Residue swaps in a nanobody against a CoiA nuclease-like domain from Bacteroidota

The target is a competence protein CoiA nuclease-like domain-containing protein from Bacteroidota, possibly one domain of the full protein. CoiA proteins are named for their link to competence, the ability of bacteria to take up DNA. Everything below, structures and outcomes alike, is computed; none of it comes from a binding assay.

Target sequence: MKFALIEGKRTEATKGAKGSCPSCGSELIARCGELKVNHWAHKSIRKCDSWWEKETEWHRSWKAHYPNDWQEIVMSDEITGEKHIADVRTIHNLVIEFQHSHIKTQERISREKFYKNLIWIVDGTRLQRDYPRFLRSFESFRQVQEGVFIVDFPDEVFPKSWLKSTVPVVFDFHGFSANGHDEIKNTLWCLLPQQQKTQAVVIGLKRSAFVKITHNHEKLFITKNKPEQQQPLTSLTSSRNIQRRGPLIDYIEKRQSSNQHRTRKGKRK

The binder is a nanobody of 113 residues, numbered sequentially along the chain rather than by an antibody scheme.

Starting binder sequence: QVQLQESGGGLVQPGGSLRLSCAASGTGFLSFLVGWYRQAPGKERELVASILSNGRASYAESVEGRFTISRDNVKNTLYLQMNSLKPEDTAMYYCRDFSKDSWGQGTQVTVSS

In silico complex, binder last:
């Protein structure tokens, strides 16, 4: 955990410090080493929040994009008295959960019901084969708009535990590798909720764009409540928003044009 | 399952206009990505236009500047305004919700003198 209560104040760990858990009230001790960021741990073995996973450098790097007042927020169900710690809750009541480890289907369902307005950020590199599988399937993605794709046979691309998510699931492949040039790896890949099994809508986002949207809006994708004006496209400069291709679009088209696919091995039809 | 119902097709002269509508029955039409396809006789179904929940639209090159896609997220209705119609626009037009396994039955558009 990043924060403990010391004299009622949310405080980061310093060497030799003690505090209390904001959720369960139990004693926390500071873990301050040279090789790892300072953090709080429960002094004794205790189930404070059964959904809370061990914090990693990946979790800390993600939390660092958000104000301290939005991090590690205790949420309660007033009917059941159930309490959990959200990794991030924005001022727009958007919950963002960072998932590094495997999640069981029942736990995912329960967390989605509890938080309601939730986005998952998933470590897409949990298994060595996860990114290679995604990359191989990427050649068969069909772009319908800039950064918006249709994925056939999404069970061949994504871990099964996420396919039936009722909220957006964002895969982070750790794009700051030694190469630094892998556009696919540098892109966040958002799997949208689907009511079907044969296709998925997948959206490529820059990390900076995701962070900016989640700071400013209740939802990842803004919904217009007004009908679009019905004008000839030649009178709308919005057609110019079909912009010159970005690096991601050019990369996708190059790969698609150079080749064929493996998608015929899907047997879902 | 959601049923989609297209309407507004018909016979028009070249240079004419039509407005297609697509209504979802039941629980509504709230998907992030929706669009229009068309299928001419003896040809494969092709994407004509698509629109996101935020109103951002994209068009096939063959219809850009002539067709306008729109959506009403309150009424859960998708529209296609077709202007300056050409004989090559003759096709069965289908609406699609990309998050659901659903197609409409289609509405025929015929452009002939």
């Amino acid at each position: 955990m990043k924060f403990a209560l010391i004299e009622g104040k949310r405080t980061e760990a310093t060497k030799g410090a003690k505090g209390s858990c904001p959720s369960c009230g139990s004693e926390l001790i500071a873990r301050c080493g040279e090789l790892k960021v300072n953090h709080w741990a429960h002094k004794s073995i205790r189930k404070c929040d059964s959904w809370w996973e061990k914090e990693t450098e990946w979790h800390r790097s993600w939390k660092a994009h958000y104000p301290n007042d939005w991090q590690e927020i205790v949420m309660s169900d007033e009917i059941t008295g159930e309490k959990h710690i959200a990794d991030v809750r924005t001022i727009h009541n958007l919950v963002i959960e960072f998932q590094h480890s495997h999640i069981k289907t029942q736990e995912r369902i329960s967390r989605e019901k509890f938080y309601k307005n939730l986005i998952w950020i998933v470590d897409g590199t949990r298994l060595q084969r996860d990114y290679p599988r995604f990359l191989r399937s990427f050649e068969s993605f069909r772009q319908v708009q800039e950064g918006v794709f249709i994925v056939d046979f999404p069970d061949e691309v994504f871990p099964k535990s996420w396919l039936k998510s009722t909220v957006p699931v964002v895969f982070d492949f750790h794009g700051f590798s030694a190469n630094g040039h892998d556009e696919i790896k540098n892109t966040l890949w958002c799997l949208l909720p689907q009511q079907q099994k044969t296709q998925a809508v997948v959206i490529g986002l820059k990390r900076s764009a995701f962070v900016k949207i989640t700071h400013n809006h209740e939802k990842l994708f803004i919904t217009k409540n007004k009908p679009e004006q019905q004008q000839p496209l030649t009178s709308l400069t919005s057609s110019r928003n079909i912009q010159r291709r970005g690096p991601l679009i050019d990369y996708i088209e190059k790969r698609q044009s150079s080749n064929q696919h493996r998608t015929r091995k899907g047997k879902r039809k | 399952q959601v049923q989609l119902q297209e309407s507004g097709g018909g016979l028009v002269q070249p240079g004419g206009s039509l407005r297609l509508s697509c209504a979802a029955s039941g629980t509504g039409f709230l998907s992030f990505l929706v669009g229009w396809y068309r299928q001419a006789p003896g040809k494969e179904r092709e994407l004509v236009a698509s629109i996101l929940s935020n109103g951002r639209a994209s068009y096939a090159e063959s219809v850009e500047g002539r067709f306008t896609i729109s959506r009403d997220n309150v009424k859960n209705t998708l529209y296609l305004q077709m202007n300056s119609l050409k004989p090559e626009d003759t096709a069965m037009y289908y609406c699609r919700d990309f998050s659901k396994d659903s197609w409409g039955q289609g509405t025929q558009v015929t452009v002939s003198s």

The site on the target combines a strand surface with the loops around it. The strands present V144, Q145, V148, I150, Q199, V201 and I203, a greasy patch interrupted by glutamines. The loops add L192, P193, the glutamine run Q194 to Q196, F221 to T223, Q230 to L233, and I242. In the starting model, binder CDR1 places F32 and L33 against the hydrophobic residues. CDR2 supplies L52 for the same patch and S50, N54 and R56 for hydrogen bonds. CDR3 runs along the glutamine-rich loop. This starting binder is the first current lead.

The first candidate carries the swap K100Q in CDR3. In the lead, K100 lies against target Q195, and its backbone hydrogen-bonds to target Q196. Mutant K100Q; the predicted target binding is greatly diminished, and the starting binder remains the lead. The model gives no reliable placement for Q100, so no new contacts can be read. Glutamine is shorter than lysine and lacks its positive charge, and either loss may matter here.

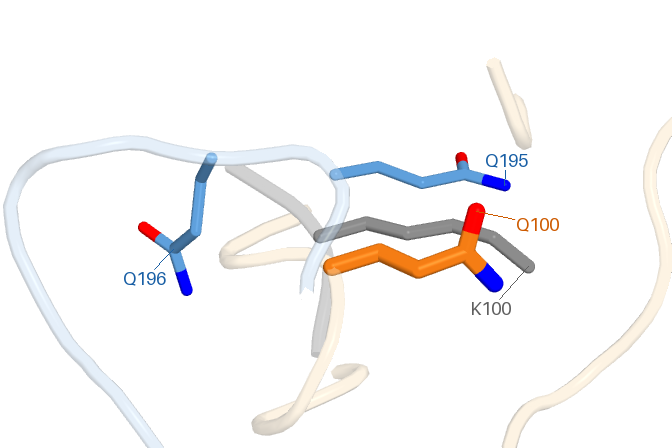
K100Q in close-up, with the old side chain gray, the new one orange, and target residues Q195 and Q196 blue. Throughout, dashed lines are the polar contacts of just the one model drawn; some don't hold up in repeat predictions, and the text doesn't count them.

The next candidate carries S58G in CDR2, near the edge of the site, where the S58 side chain rests against target Q145. Here is the call for S58G: predicted binding is up, and the swap is carried forward. G58 keeps only a marginal contact with Q145. The gain therefore does not come from added contact at this position; a plausible inference is that the spot prefers less bulk beside the glutamine.

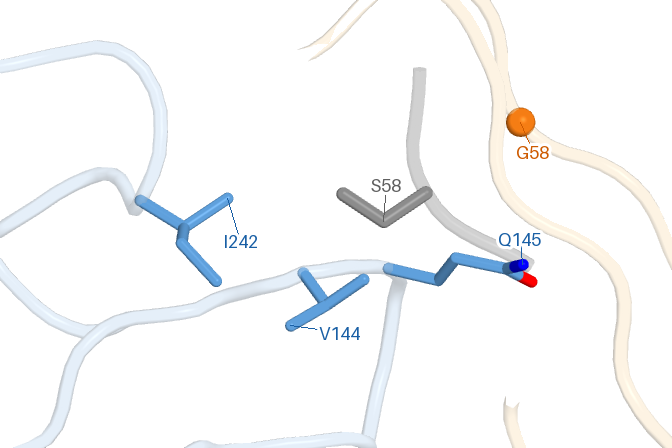
S58G in close-up, with target residues V144, Q145 and I242.

The same position is then changed again, with G58Q replacing the new glycine and its slight contact with target Q145. Binding was evaluated computationally for G58Q, which is expected to hurt binding badly, so G58 stays in the lead. The modelled position of Q58 is not trustworthy enough to list contacts. Glutamine is far larger than glycine or serine, and crowding is the likely problem.

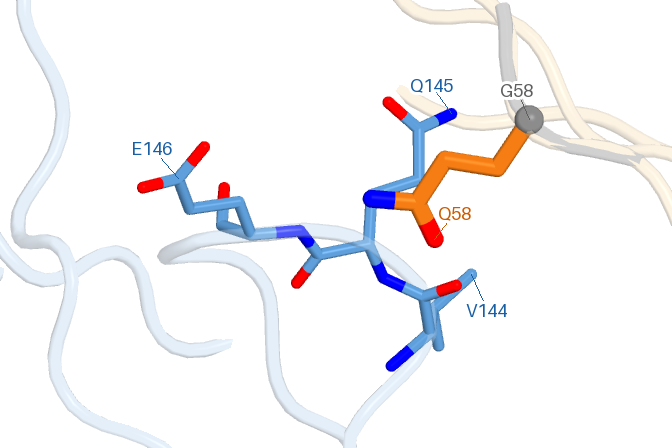
G58Q in close-up, with target residues V144, Q145 and E146.

A57I alters the neighboring CDR2 residue. A57 is a small side chain that only grazes target Q145. Mutant A57I; the predicted target binding is diminished, and A57 is retained. I57 still makes only that glancing contact with Q145, while the binder as a whole settles differently on the target. The added greasy bulk finds no evident partner, which may be why it costs more than it brings.

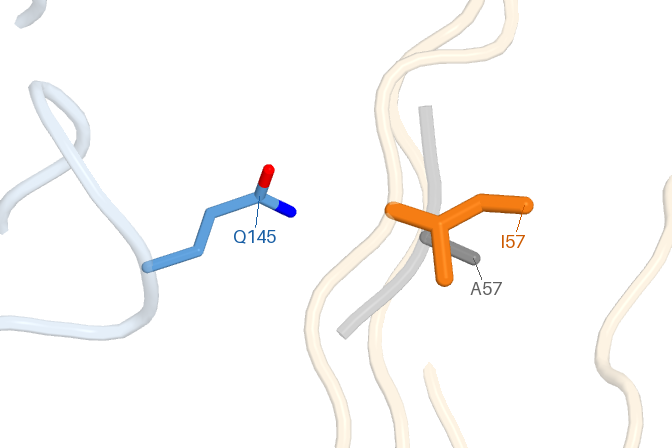
A57I in close-up, with target residue Q145.

S50L changes a CDR2 residue near the middle of the site. S50 hydrogen-bonds to target Q145 through both its backbone and its side chain. Here is the call for S50L: predicted binding is sharply down, and the lead keeps S50. No dependable pose emerges for L50. Leucine cannot form the side-chain hydrogen bond that serine offers, and it is larger; both probably count against it beside a polar glutamine.

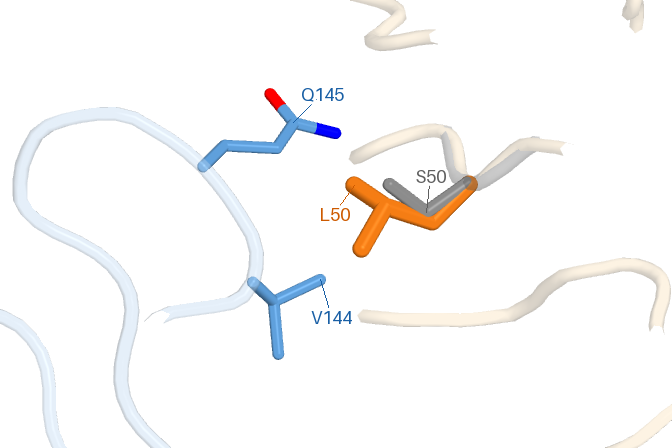
S50L in close-up, with target residues V144 and Q145.

L33A trims a CDR1 side chain. L33 sits against target V144, V148 and V201, in the hydrophobic strand patch. Binding was evaluated computationally for L33A, which is predicted to hurt binding severely, and L33 is kept. The model cannot place A33 with confidence. Alanine has much less nonpolar surface than leucine, so the likely loss is hydrophobic contact with the valines.

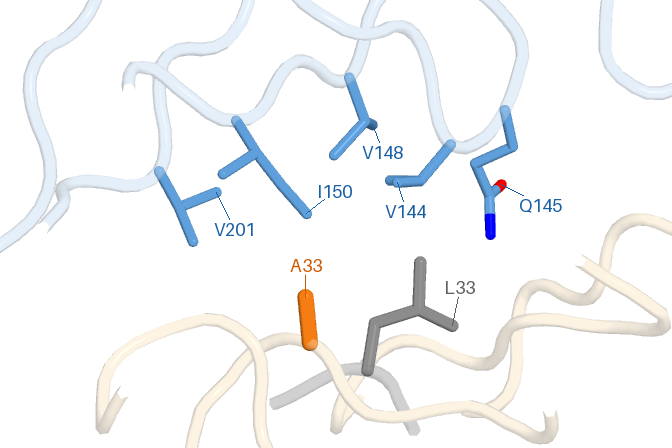
L33A in close-up, with target residues V144, Q145, V148, I150 and V201.

N54S affects the tip of CDR2, where N54 lies lightly against target I222 and Q231. Mutant N54S; the predicted target binding is greatly diminished, and N54 remains. In the altered pose, the S54 backbone pairs with the backbone of I222, and the residue also rests against target Y251. These contacts look respectable on paper and do not explain the drop. Serine is shorter than asparagine and lacks its amide, which may be part of the answer.

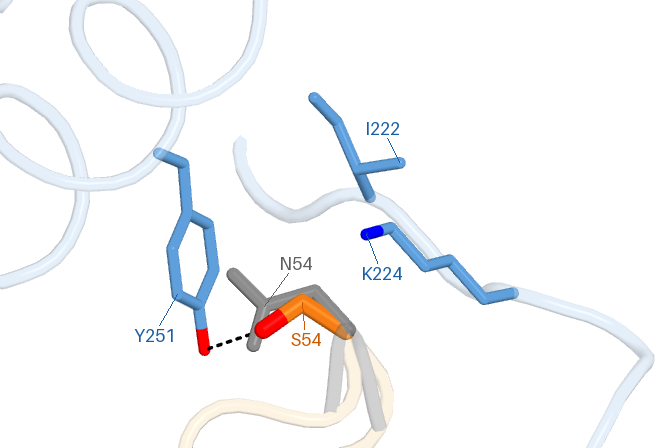
N54S in close-up, with target residues I222, K224 and Y251.

L52S replaces another CDR2 leucine, one that lies against target Q145 and V148. Here is the call for L52S: predicted binding is far down, and L52 stays. S52 has no pose firm enough to interpret. As with L33A, a sizeable nonpolar side chain is lost from the strand patch, here in favor of a small polar one, and reduced hydrophobic contact is the probable cause.

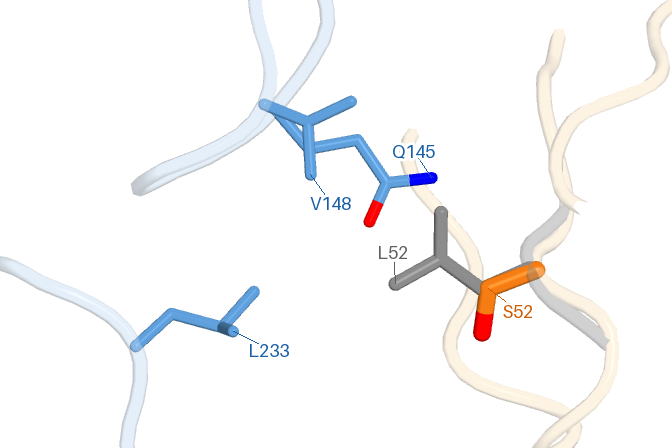
L52S in close-up, with target residues Q145, V148 and L233.

K100R returns to CDR3, where K100 rests against target Q195. Binding was evaluated computationally for K100R, which is predicted to hurt binding, though less drastically than K100Q; K100 is retained. R100 touches Q195 and gains a side-chain hydrogen bond to it, but the pose moves. L33 loses its contact with V144, L52 its contact with Q145, and S99 its backbone pairing with Q195. Because arginine keeps the positive charge, charge alone is not enough; its bulkier head group may fit less well.

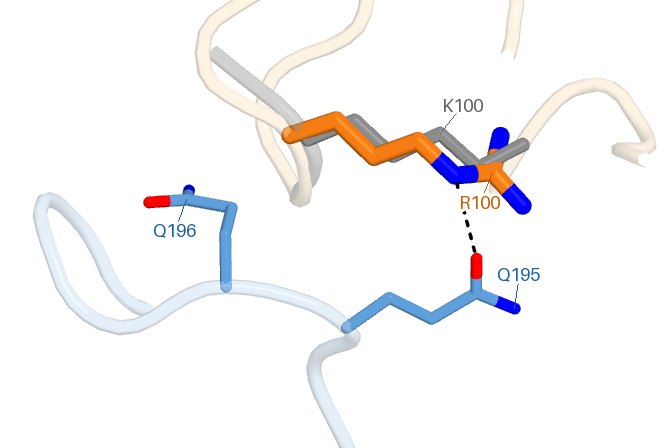
K100R in close-up, with target residues Q195 and Q196.

N54Y puts a large aromatic ring at the tip of CDR2, in place of N54 and its light contacts with target I222 and Q231. Mutant N54Y; the predicted target binding is greatly diminished, and N54 is kept. Y54 covers F221 and I222, and F98 reaches V144. However, the pose shifts, S99 loses its backbone pairing with Q195, and binder R96 comes close to target R142, where like charges should repel. The ring's local contacts probably come at the expense of the wider fit.

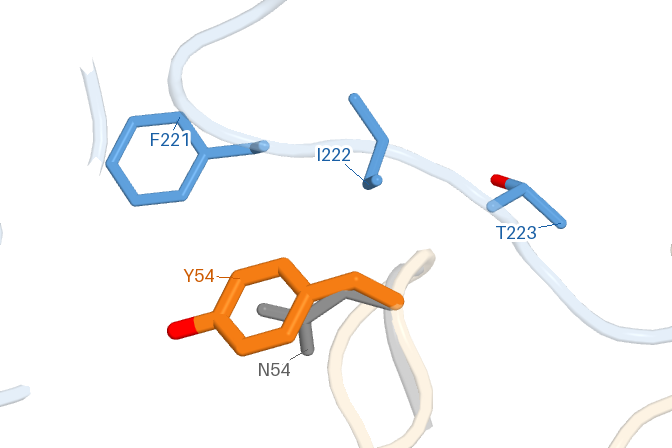
N54Y in close-up, with target residues F221, I222 and T223.

F32Y modifies a CDR1 aromatic residue. F32 lies against target L192, I203 and F221. Here is the call for F32Y: predicted binding is up, and Y32 joins G58 in the lead. Y32 touches L192, P193 and F221. With a shift in pose, L52 reaches I203 but leaves Q145, N54 meets F221, and the R56 side chain hydrogen-bonds to the backbone of Q231. Tyrosine keeps the aromatic ring and adds a polar hydroxyl, which may suit the edge of a mixed surface, although the shift makes the cause uncertain.

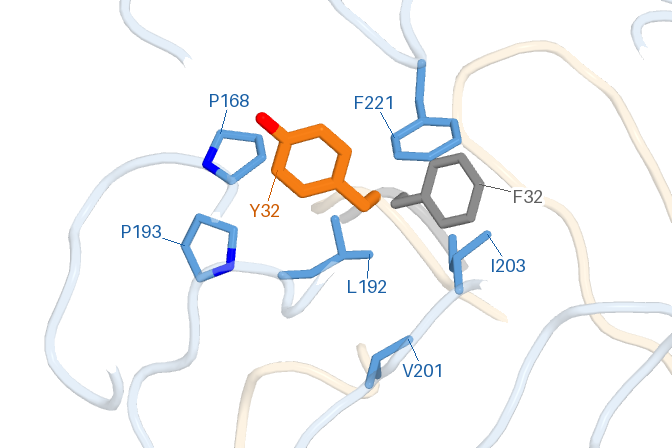
F32Y in close-up, with target residues P168, L192, P193, V201, I203 and F221.

D101S is a CDR3 swap at a residue that rests against target Q196. Binding was evaluated computationally for D101S, which is predicted neither to help nor to hurt appreciably, so the lead is left unchanged with D101. S101 maintains the contact with Q196, and the S53 backbone gains a hydrogen bond to T223. The negative charge of aspartate therefore seems to matter little here.

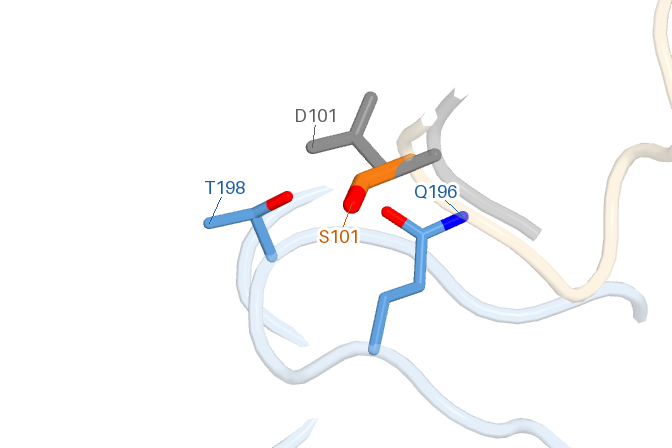
D101S in close-up, with target residues Q196 and T198.

G58Q is tried again, now alongside Y32. G58 still has only a slight contact with target Q145. Mutant G58Q; the predicted target binding is again greatly diminished, and G58 stays. Q58 once more lacks a believable pose. The repeat agrees with the earlier inference that a long side chain is too bulky here, with or without the CDR1 change.

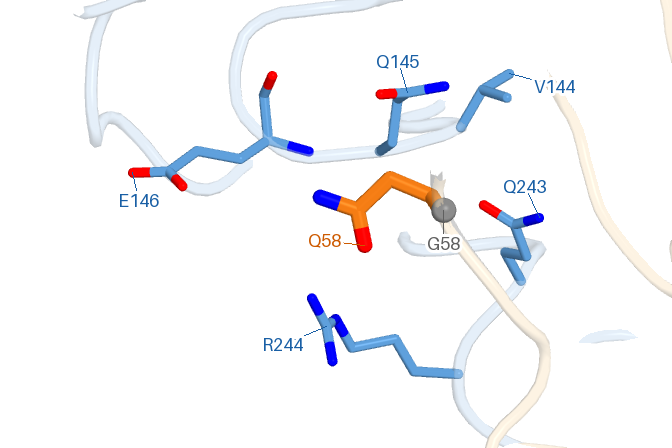
G58Q in close-up beside Y32, with target residues V144, Q145, E146, Q243 and R244.

N54D revisits the CDR2 tip, where N54 now lies against target F221. Here is the call for N54D: predicted binding is up, and D54 enters the lead. D54 keeps the F221 contact, its backbone hydrogen-bonds to Q230, and the R56 backbone gains a hydrogen bond to Q145. Aspartate is nearly the size of asparagine but negatively charged. The similar size may preserve the fit, while the contacts show no clear partner for the charge.

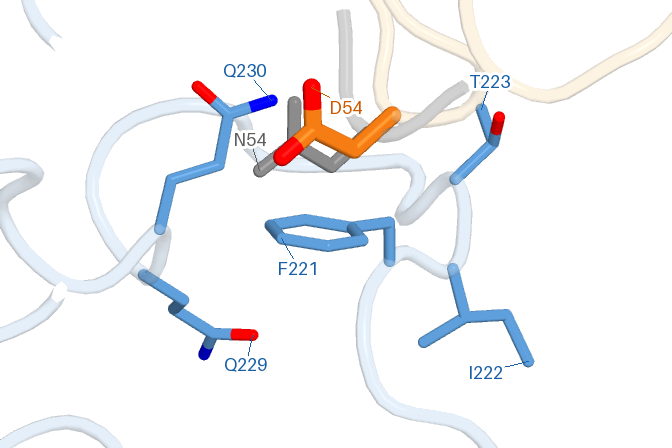
N54D in close-up, with target residues F221, I222, T223, Q229 and Q230.

Y32W enlarges the CDR1 aromatic residue, which lies against target L192, P193 and F221. Binding was evaluated computationally for Y32W, which is predicted to hurt binding badly, and Y32 is kept. W32 cannot be placed reliably. Since both phenylalanine and tyrosine are accommodated, the larger tryptophan ring system is probably too big for this spot.

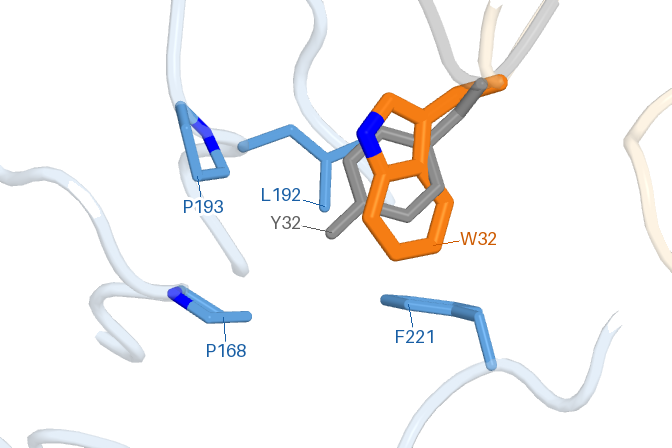
Y32W in close-up, with target residues P168, L192, P193 and F221.

The overall best design is thus the starting nanobody with S58G, F32Y and N54D, and its predicted binding is far better than that of the start. The model of this complex is a confident one, but whether it binds in reality is unknown.

Final binder sequence: QVQLQESGGGLVQPGGSLRLSCAASGTGFLSYLVGWYRQAPGKERELVASILSDGRAGYAESVEGRFTISRDNVKNTLYLQMNSLKPEDTAMYYCRDFSKDSWGQGTQVTVSS

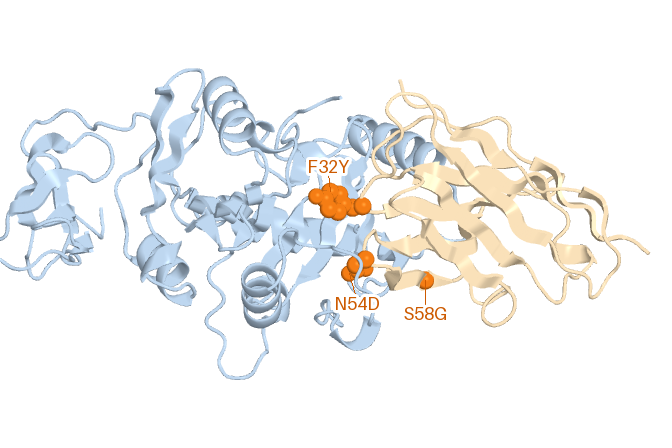
The whole final complex, with the target pale blue, the binder pale orange, and the side chains that differ from the start shown as orange spheres.

Taken together, the predictions favor a binder that meets the target's strand patch with full-sized nonpolar side chains: L33 and L52 both lose heavily when cut down. Position 32 wants a single aromatic ring, with tyrosine ahead of phenylalanine and tryptophan too much. Position 50, beside target Q145, favors a small polar serine over leucine. At the CDR2 tip, position 54 favors aspartate, then asparagine; serine and tyrosine both do poorly, so neither simple shrinking nor added aromatic surface helps. Positions 57 and 58 call for little bulk, with alanine better than isoleucine at the first, and glycine better than serine and far better than glutamine at the second. In CDR3, K100 outperforms both arginine and glutamine, whereas position 101 tolerates either aspartate or serine. R56, R96, F98 and S99 also make contacts in the final model, but no swap tests them, so their importance remains open. The main things to avoid are bulk beside Q145, loss of nonpolar surface over the valines, and judging a swap by its local contacts alone, since several that gain a contact are still predicted to bind worse.